Substitutions in a minibinder designed against a THUMP domain-containing protein

The target was a THUMP domain-containing protein from Nitrososphaerota.

Target sequence: MNDPINKLRLVCKLRGRAEVRDEELLSKFLSENWKVNGRIAELDGSTVKLLSLNPSRDEFMLTLNLKKPEHLENLVKSIARECWYIDIYYNFRGDEARRVAETLRIGFEEKGVFELRLSGARLKVSAYPSFKALTVSYRVGWAEVSKNIVLKVHKKLCGAPKSSILSKMMGWRR

Starting binder sequence: MERVRRLLKELIPKFREIIRQHGEPIPTVFFDLAHDYIKSKGVDLSEEEFQPYFREFMRELQSS

Backbone model:
Amino acid sequence: MNDPINKLRLVCKLRGRAEVRDEELLSKFLSENWKVNGRIAELDGSTVKLLSLNPSRDEFMLTLNLKKPEHLENLVKSIARECWYIDIYYNFRGDEARRVAETLRIGFEEKGVFELRLSGARLKVSAYPSFKALTVSYRVGWAEVSKNIVLKVHKKLCGAPKSSILSKMMGWRR
Amino acid sequence: MERVRRLLKELIPKFREIIRQHGEPIPTVFFDLAHDYIKSKGVDLSEEEFQPYFREFMRELQSS
């Protein structure tokens, strides 16, 4: 089957433990642009959902379904002041994991953890070949968020370059 | 339901091998892999419904 689930998640390590219930966390931390309803927030077709895998920790986790890449950067900027750091996780599977491995020049059958640089970010890549899965992650702090690093990395990982137009233009050189 | 727990127990050896190779578990990744596994076996739980089973599984996975 060739339609695996891709997951994009953010983990914020909170600067301080707040007396904020999970149901109020998004409304307190996200900018006004996001329409918040409890554990779910929306912006122009993109959704953010609060996911709690580790109760009673100084962190929270978001699952993102994005319609526009710019919404990732908007979201990260919205919460960055509340976080010591934000870890961004891409969980690719199947054909998408293979495509991303090719983009990053990593053998898809290789096991383990790899580090590489992309668009100014230091990526950690974890390969799980027995599950046909690849995880790409990196960390940003408040100081790094003001650049477009998050958007650049997202476009590189989730946008595949197509060169068919360029190939035809090169053939026109006679 | 005991079926979800049984299915997750099948993943323990593979997940322990991943931890041994990679060092530490990445909870979001293990969540996704485990959730997909039970779905492939016919158990279609929402992420919210799956969370308590996954938390229990992670405790078992990390115990000696």
């Amino acid at each position: 089957m060739n339609d695996p689930i891709n997951k994009l998640r953010l983990v914020c390590k909170l600067r301080g433990r707040a007396e904020v219930r999970d149901e109020e966390l998004l409304s307190k931390f996200l900018s006004e642009n996001w329409k918040v309803n409890g554990r779910i927030a929306e912006l122009d077709g993109s959704t953010v959902k609060l996911l709690s895998l580790n109760p009673s920790r100084d962190e929270f986790m978001l699952t993102l379904n994005l319609k526009k890449p710019e919404h990732l950067e908007n979201l990260v900027k919205s919460i960055a002041r509340e976080c010591w750091y934000i870890d961004i996780y891409y969980n690719f599977r199947g054909d998408e994991a293979r495509r991303v491995a090719e983009t990053l020049r990593i053998g898809f059958e290789e096991k383990g953890v790899f580090e590489l640089r992309l668009s100014g970010a230091r990526l950690k890549v974890s390969a799980y070949p027995s599950f046909k899965a690849l995880t790409v992650s990196y960390r940003v702090g408040w100081a790094e968020v003001s650049k477009n690093i998050v958007l650049k990395v997202h476009k590189k990982l989730c946008g595949a370059p197509k060169s068919s137009i360029l190939s035809k233009m090169m053939g026109w050189r006679r | 339901m005991e079926r979800v727990r049984r299915l997750l127990k099948e993943l323990i050896p593979k997940f322990r091998e991943i931890i041994r190779q990679h060092g530490e578990p990445i909870p979001t990744v293990f969540f996704d892999l485990a959730h997909d596994y039970i779905k492939s076996k016919g158990v279609d739980l929402s992420e919210e419904e799956f969370q308590p089973y996954f938390r229990e599984f992670m405790r078992e996975l990390q115990s000696s």

All structures and outcomes were computed, reflecting how each modelled interface scored, and none was confirmed by experiment.

Ile18→Val/Phe54→Met scored below the starting design, which remained the template. Binder Ile18, in helix 1, had rested against target Tyr128 and Phe131, and Phe54, in helix 3, against target Leu53. The variant could not be placed reliably on the target, so its contacts were unknown. Shortening one side chain and removing the other's ring may have loosened two separate hydrophobic contacts.

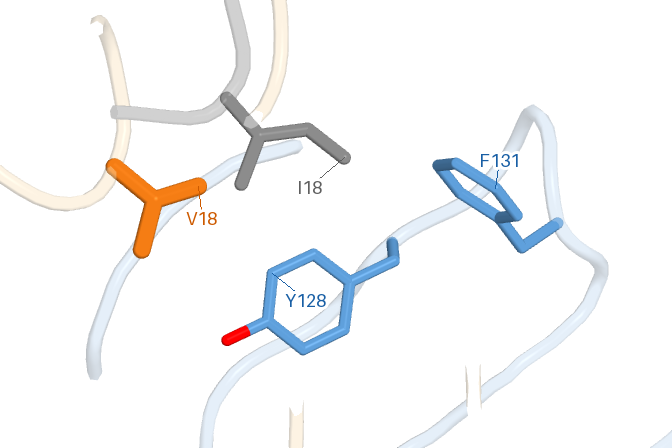
Ile18→Val near target Tyr128 and Phe131, with the old side chain gray, the new one orange and target residues blue. In every panel, a dashed line is a polar contact in that particular model; the description keeps to bonds found in a majority of the models.

Lys14→Glu/Arg55→Ile scored above the template and replaced it. In helix 1, Glu14 kept the lysine's contact with target Phe131 and added a hydrogen bond to target Ser130, whose hydroxyl can donate to a carboxylate. In helix 3, Ile55 only grazed the target, giving up the arginine's hydrogen bond to the Ser52 backbone. Binder Thr28 and Val29 also gained contacts with target Val11 and Tyr89, respectively, while Ile18 lost target Phe131. Removing two positive charges may have suited a target surface rich in lysine and arginine.

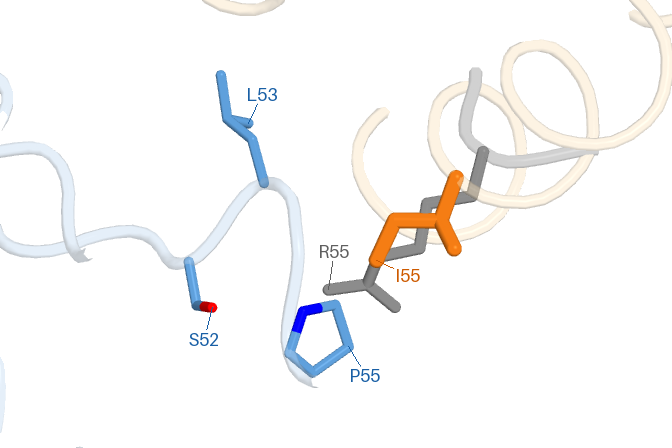
Arg55→Ile with target Ser52, Leu53 and Pro55.

Lys39→Asp/Phe54→Ser fell below the template. Binder Lys39, in helix 2, had only brushed target Asn2, and neither new residue made a lasting contact. The likelier cost was at position 54, where a small polar serine no longer covered target Leu53.

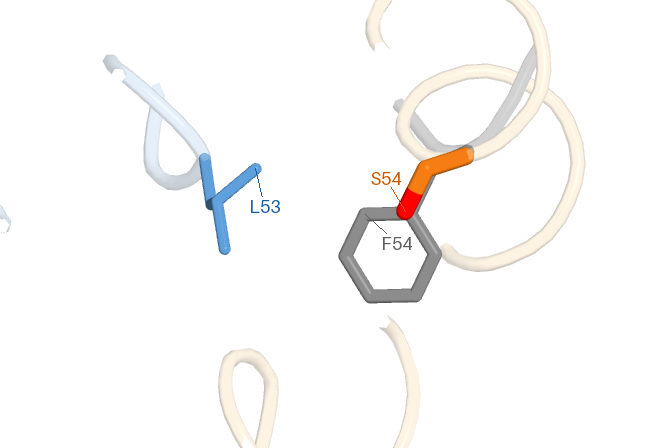
Phe54→Ser with target Leu53.

Glu14→Lys/Ile18→Met/Glu47→Asp/Phe54→Val scored far below the template. It altered binder residues that had met target Ser130 and Phe131 (Glu14), Tyr128 (Ile18), Arg9 (Glu47, through a salt bridge from helix 3) and Leu53 (Phe54). No dependable bound structure emerged, and the decline could not be traced to any one substitution.

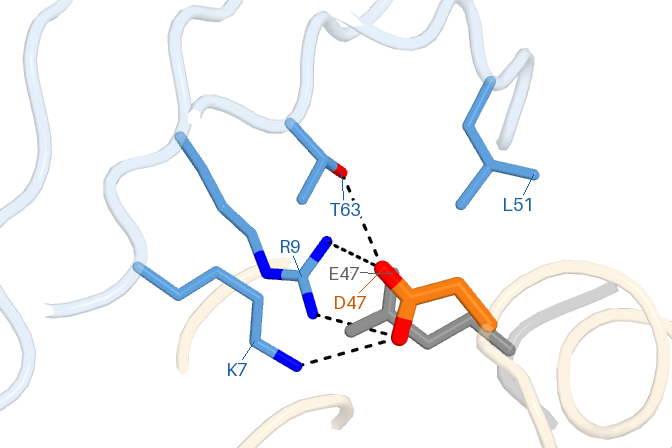
Glu47→Asp with target Lys7, Arg9, Leu51 and Thr63.

Phe31→Met/Asp36→Glu, both in helix 2, came in below the template. Binder Phe31 had lain against target Leu51 and Leu53, whereas Met31 met target Met61 instead. Glu36 still touched target Arg93 but lacked the aspartate's salt bridges to that residue and to target Lys7. Binder Thr28 and Phe54 also lost their contacts with target Val11 and Leu53. Preserving hydrophobicity and charge was apparently insufficient when shape and reach changed.

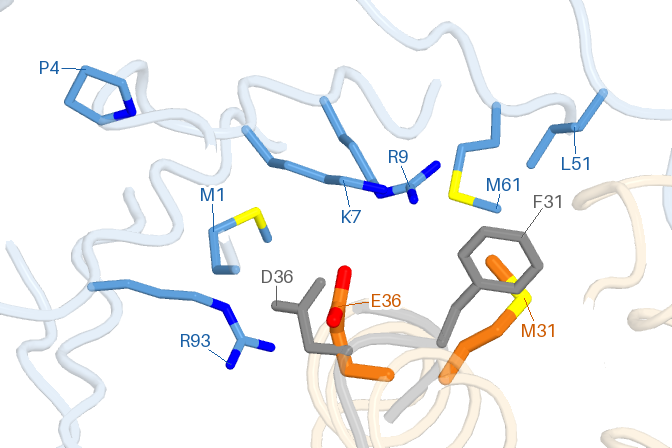
Phe31→Met/Asp36→Glu with target Lys7, Leu51, Met61 and Arg93.

His22→Phe/Thr28→Val scored above the template and was carried forward. In helix 1, Phe22 gave up the histidine's hydrogen bond to target Ser126 but extended its contact from target Val113 to Lys111, Gly112 and Tyr128. In helix 2, Val28 kept the threonine's contacts with target Val11 and Tyr89 and added target Arg9 and Met61. Valine has threonine's shape with a methyl in place of the hydroxyl, which plausibly suited this largely nonpolar site. Either substitution, or both, could have supplied the gain.

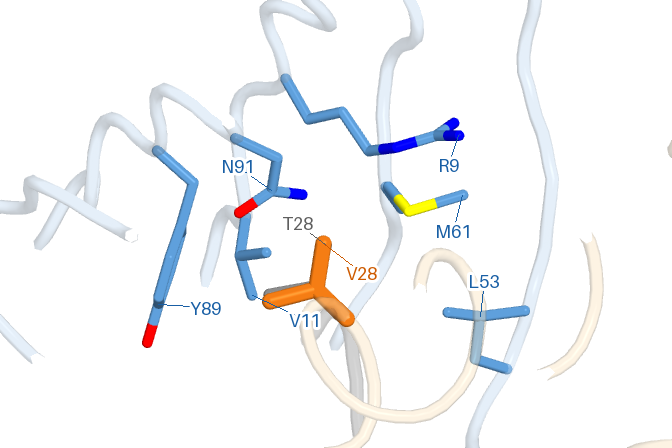
Thr28→Val with target Arg9, Val11, Met61 and Tyr89.

With Phe15→Tyr/Phe31→Leu, the design dropped far below the template, and its position on the target became uncertain. Binder Phe15, in helix 1, had contacted target Phe131, and Phe31 had spanned target Arg9, Leu51 and Leu53. An added hydroxyl may have been hard to accommodate at the first site, or leucine may have covered too little of the second.

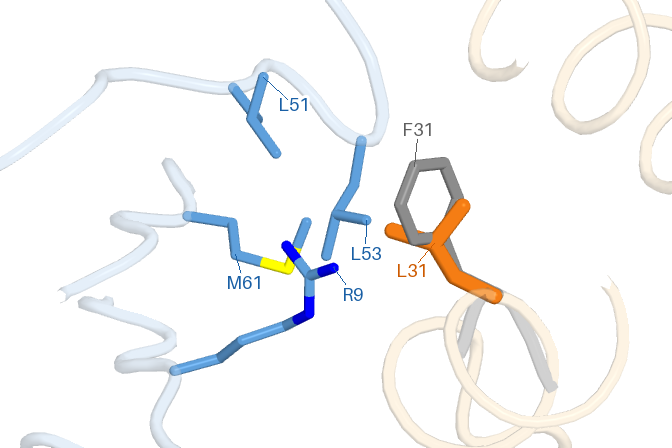
Phe31→Leu with target Arg9, Leu51 and Leu53.

Val28→Ser/Ser40→Trp also scored far below the template. Of the valine's four target partners, Ser28 retained only Tyr89, while position 40, in helix 2, made no persistent contact with either side chain. Binder Phe22 traded target Gly112 and Tyr128 for Lys124, and Phe31 lost target Leu53. The pattern suggested that a small polar residue at position 28 left the site underfilled and let the binder shift.

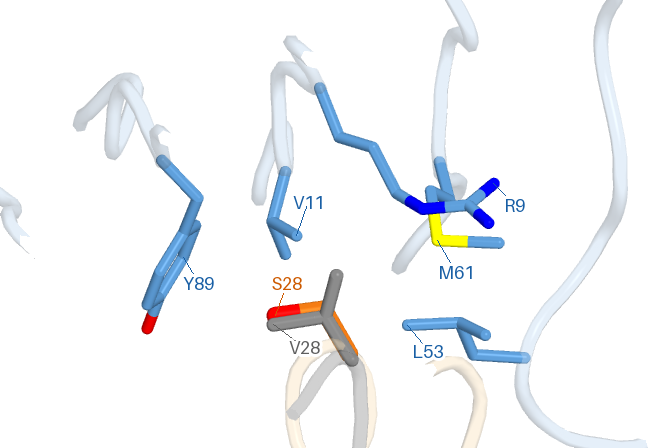
Val28→Ser with target Arg9, Val11, Met61 and Tyr89.

Glu14→Lys/Phe22→Lys/Phe31→Tyr/Glu47→Tyr finished below the template. Lys14 lost the hydrogen bond to target Ser130. Lys22 formed hydrogen bonds to the backbone of target Lys111 and Gly112 but left Val113, and Tyr31 kept the two target leucines but not Arg9. Tyr47 exchanged salt bridges with target Lys7 and Arg9 for a hydrogen bond to Arg9 and contacts with Leu51, Met61 and Thr63. Binder Phe54 also left target Leu53. The new contacts may have been outweighed by the shift toward positive charge against a basic surface.

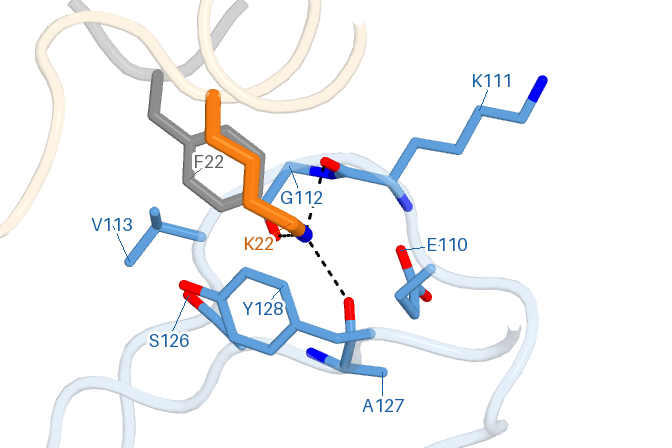
Phe22→Lys with target Lys111, Gly112, Val113, Ser126 and Tyr128.

Leu33→Asp/His35→Phe, in helix 2, scored far below the template and yielded no trustworthy complex. Binder His35 had made no regular contact, but Leu33 had sat against target Tyr128 and Phe131. Placing a carboxylate against these rings, with the cost of stripping away its water, was the more plausible cause.

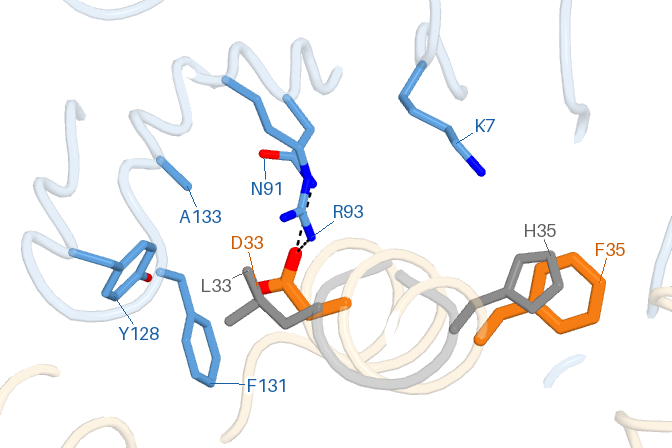
Leu33→Asp/His35→Phe with target Lys7, Tyr128 and Phe131.

Asp32→Tyr/Lys39→Met ended below the template. Binder Asp32, in helix 2, had formed a salt bridge with target Arg9 and a hydrogen bond with target Asn91. Tyr32 lay against target Asn91 and Arg93 but made neither bond, and position 39 lost only a marginal contact. A neutral ring seemed a poor replacement for a carboxylate among these basic residues.

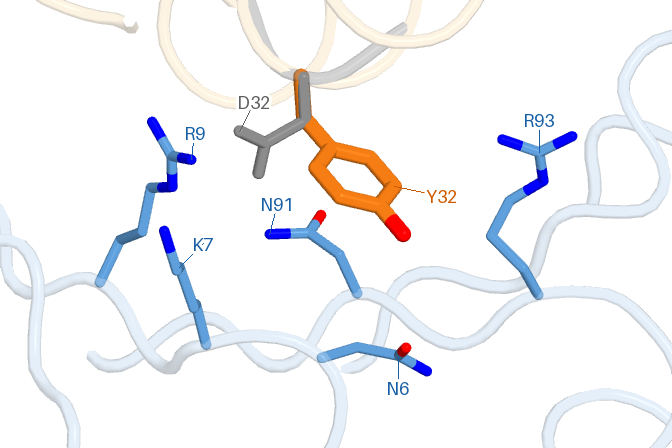
Asp32→Tyr with target Arg9, Asn91 and Arg93.

Phe22→Met/Gln51→Tyr likewise scored below the template. Met22 kept all the phenylalanine's partners and added target Ser126. In helix 3, Tyr51 touched target Ser52 but lost the glutamine's hydrogen bond to its backbone, and binder Phe31 and Phe54 both separated from target Leu53. These losses pointed to position 51, where the bulky ring may have displaced its neighbors.

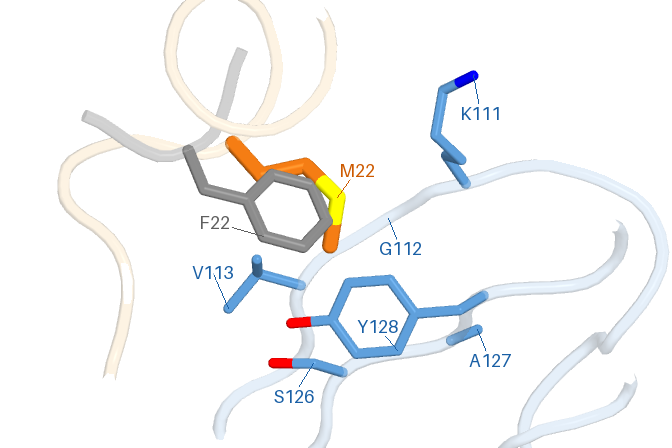
Phe22→Met with target Lys111, Gly112, Val113, Ser126 and Tyr128.

Gln21→Asp/Asp36→Leu/Glu47→Tyr/Phe54→Tyr landed far below the template, with no reliable binding arrangement. Binder Gln21, in helix 1, had touched target Lys111, and Phe54 had touched target Leu53. The variant also removed two carboxylates, Asp36 and Glu47, that had together paired with target Lys7, Arg9 and Arg93. That loss was a plausible contributor, although the four substitutions could not be separated.

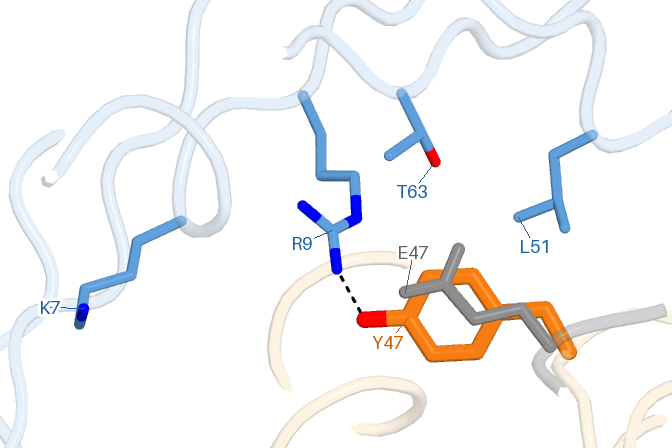
Glu47→Tyr with target Lys7, Arg9, Leu51 and Thr63.

Gln21→Glu/Phe22→Met/Ile26→Pro/Pro27→Asp scored above the template and became the new one. Glu21 turned a simple contact with target Lys111 into a salt bridge, and Met22 retained the phenylalanine's partners. Pro26, in the loop before helix 2, touched target Tyr89 as isoleucine had, while Asp27, at the start of that helix, remained at the fringe of target Leu53. Binder Val29 lost target Thr135. The salt bridge was the clearest gain, though proline may also have stiffened the loop. Met22 had now appeared in both a lower-scoring and a higher-scoring variant, leaving its own effect unresolved.

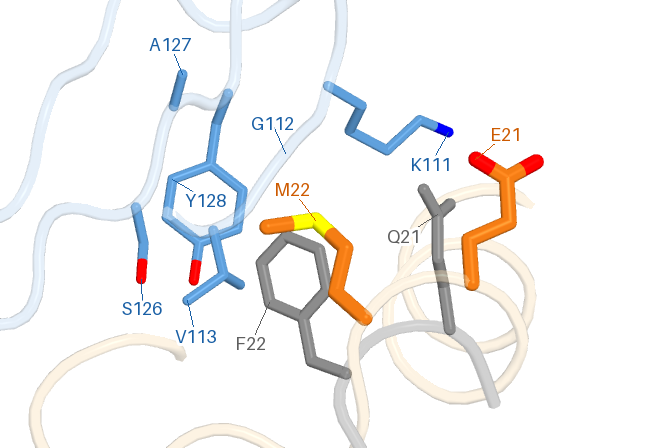
Phe22→Met/Gln21→Glu with target Lys111, Gly112, Val113 and Tyr128.

Val28→Met/Glu47→Arg fell far below the template. Met28 kept target Arg9, Met61 and Tyr89 but lost Val11, and Arg47 replaced a salt bridge to target Arg9 with a nearby positive charge. Binder Gln51 also lost target Leu51, while Ile18 and Met22 gained target Lys111 and Ser126, respectively. Repulsion between the arginines was the most evident explanation, possibly compounded by a poorer fit at position 28.

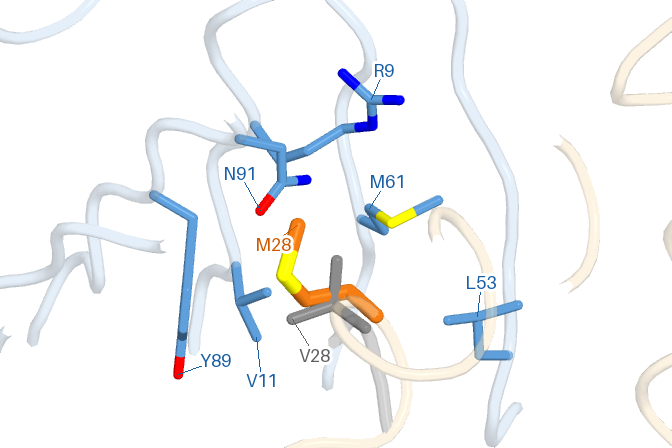
Val28→Met with target Arg9, Val11, Met61 and Tyr89.

Ser40→Asp/Glu47→Asp scored above the template and was kept. Asp40 formed a salt bridge with target Arg93, which the serine had not engaged, and the shorter Asp47 preserved the bridge to target Arg9. The hydrogen bond to target Asn91 passed from binder Asp32 to Asp36, and binder Glu17 gained contact with target Lys111. The added charge pair probably helped. Asp47 was tolerated here, suggesting that its companion substitutions had driven the earlier decline.

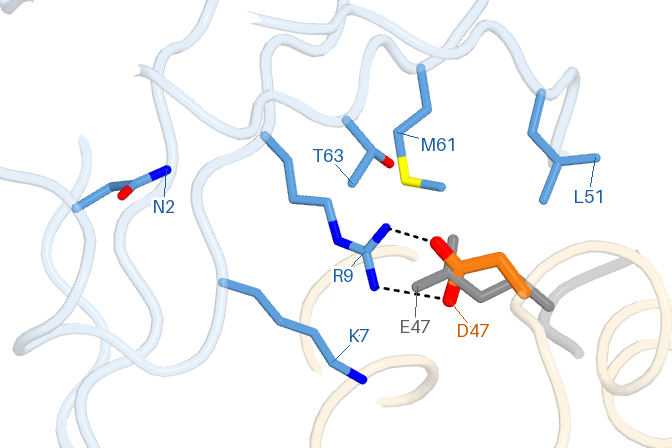
Glu47→Asp with target Lys7, Arg9 and Thr63.

Met22→Phe/Asp32→Glu came out below the template. Phe22 lacked the methionine's contact with target Tyr128. Glu32 kept the salt bridge to target Arg9 but not to Lys7, which binder Asp36 also lost, and binder Glu17 left target Lys111. Binder Asp27 and Phe54 gained contact with target Leu53, and Asp47 gained a hydrogen bond to target Thr63. Since phenylalanine had served in an earlier template, the longer acid's disturbance of the network around target Lys7 seemed the likelier cause.

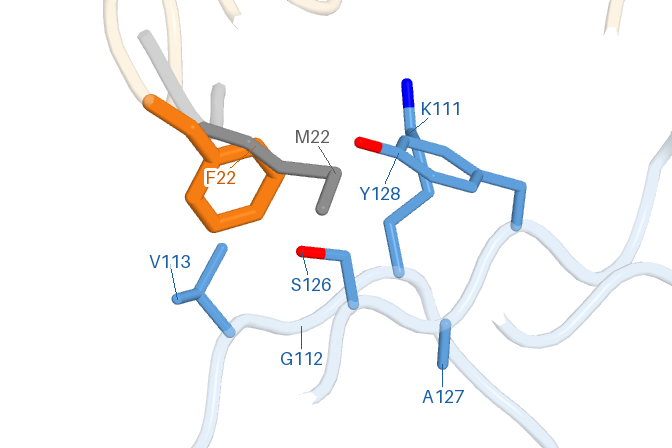
Met22→Phe with target Lys111, Gly112, Val113 and Tyr128.

Pro25→Gln/Gln62→His scored about level with the template, which was retained. In the loop, Gln25 lay against target Tyr128 and formed a hydrogen bond to it, where proline had made only glancing contact. Position 62, in helix 3, stayed outside the interface. Binder Val28 gained target Met61, but Glu17 lost its salt bridge to target Lys111, so gains and losses may have cancelled.

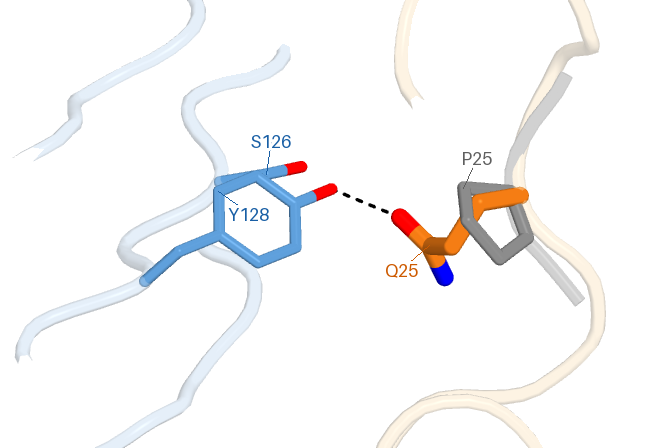
Pro25→Gln with target Ser126 and Tyr128.

The best design carried Lys14→Glu/Gln21→Glu/His22→Met/Ile26→Pro/Pro27→Asp/Thr28→Val/Ser40→Asp/Glu47→Asp/Arg55→Ile. It scored far above the starting design, and its interface was predicted with confidence.

Final binder sequence: MERVRRLLKELIPEFREIIREMGEPPDVVFFDLAHDYIKDKGVDLSDEEFQPYFIEFMRELQSS

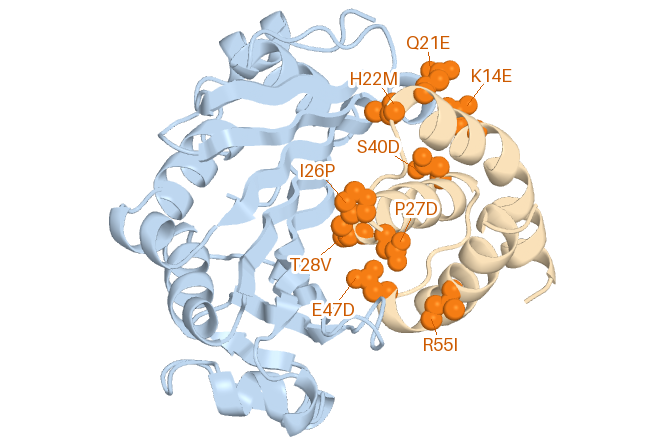
The final complex, with the target pale blue, the binder pale orange and side chains that differ from the start as orange spheres.

Overall, the predictions favored acidic binder residues opposite the target's two basic regions. Asp32, Asp36, Asp40 and Asp47 paired with the cluster of target Lys7, Arg9 and Arg93, while Glu14, Glu17 and Glu21 paired with target Lys111. Variants with the longer glutamate at 32 or 36 scored lower, whereas either acid served at 47.

The predictions also favored closely fitting nonpolar side chains. Binder Leu11, Phe15, Ile18, Val29 and Leu33 covered the region of target Tyr128 and Phe131, and methionine or phenylalanine at 22 lay against target Val113. Compact Val28 suited target Val11 and Tyr89, and Phe31 covered target Leu53, near the hydrogen bond from binder Gln51 to the target Ser52 backbone. Every variant replacing Phe31 or Phe54 scored lower, although Phe54 made no steady target contact in the final model.

Because substitutions were always combined, these preferences remained inferences. The predictions argued against positive charge at binder positions 14, 22 and 47, loss of the acids at 32, 36 and 47, a bulky ring at 51, and small polar or charged side chains at 28, 33 and 54.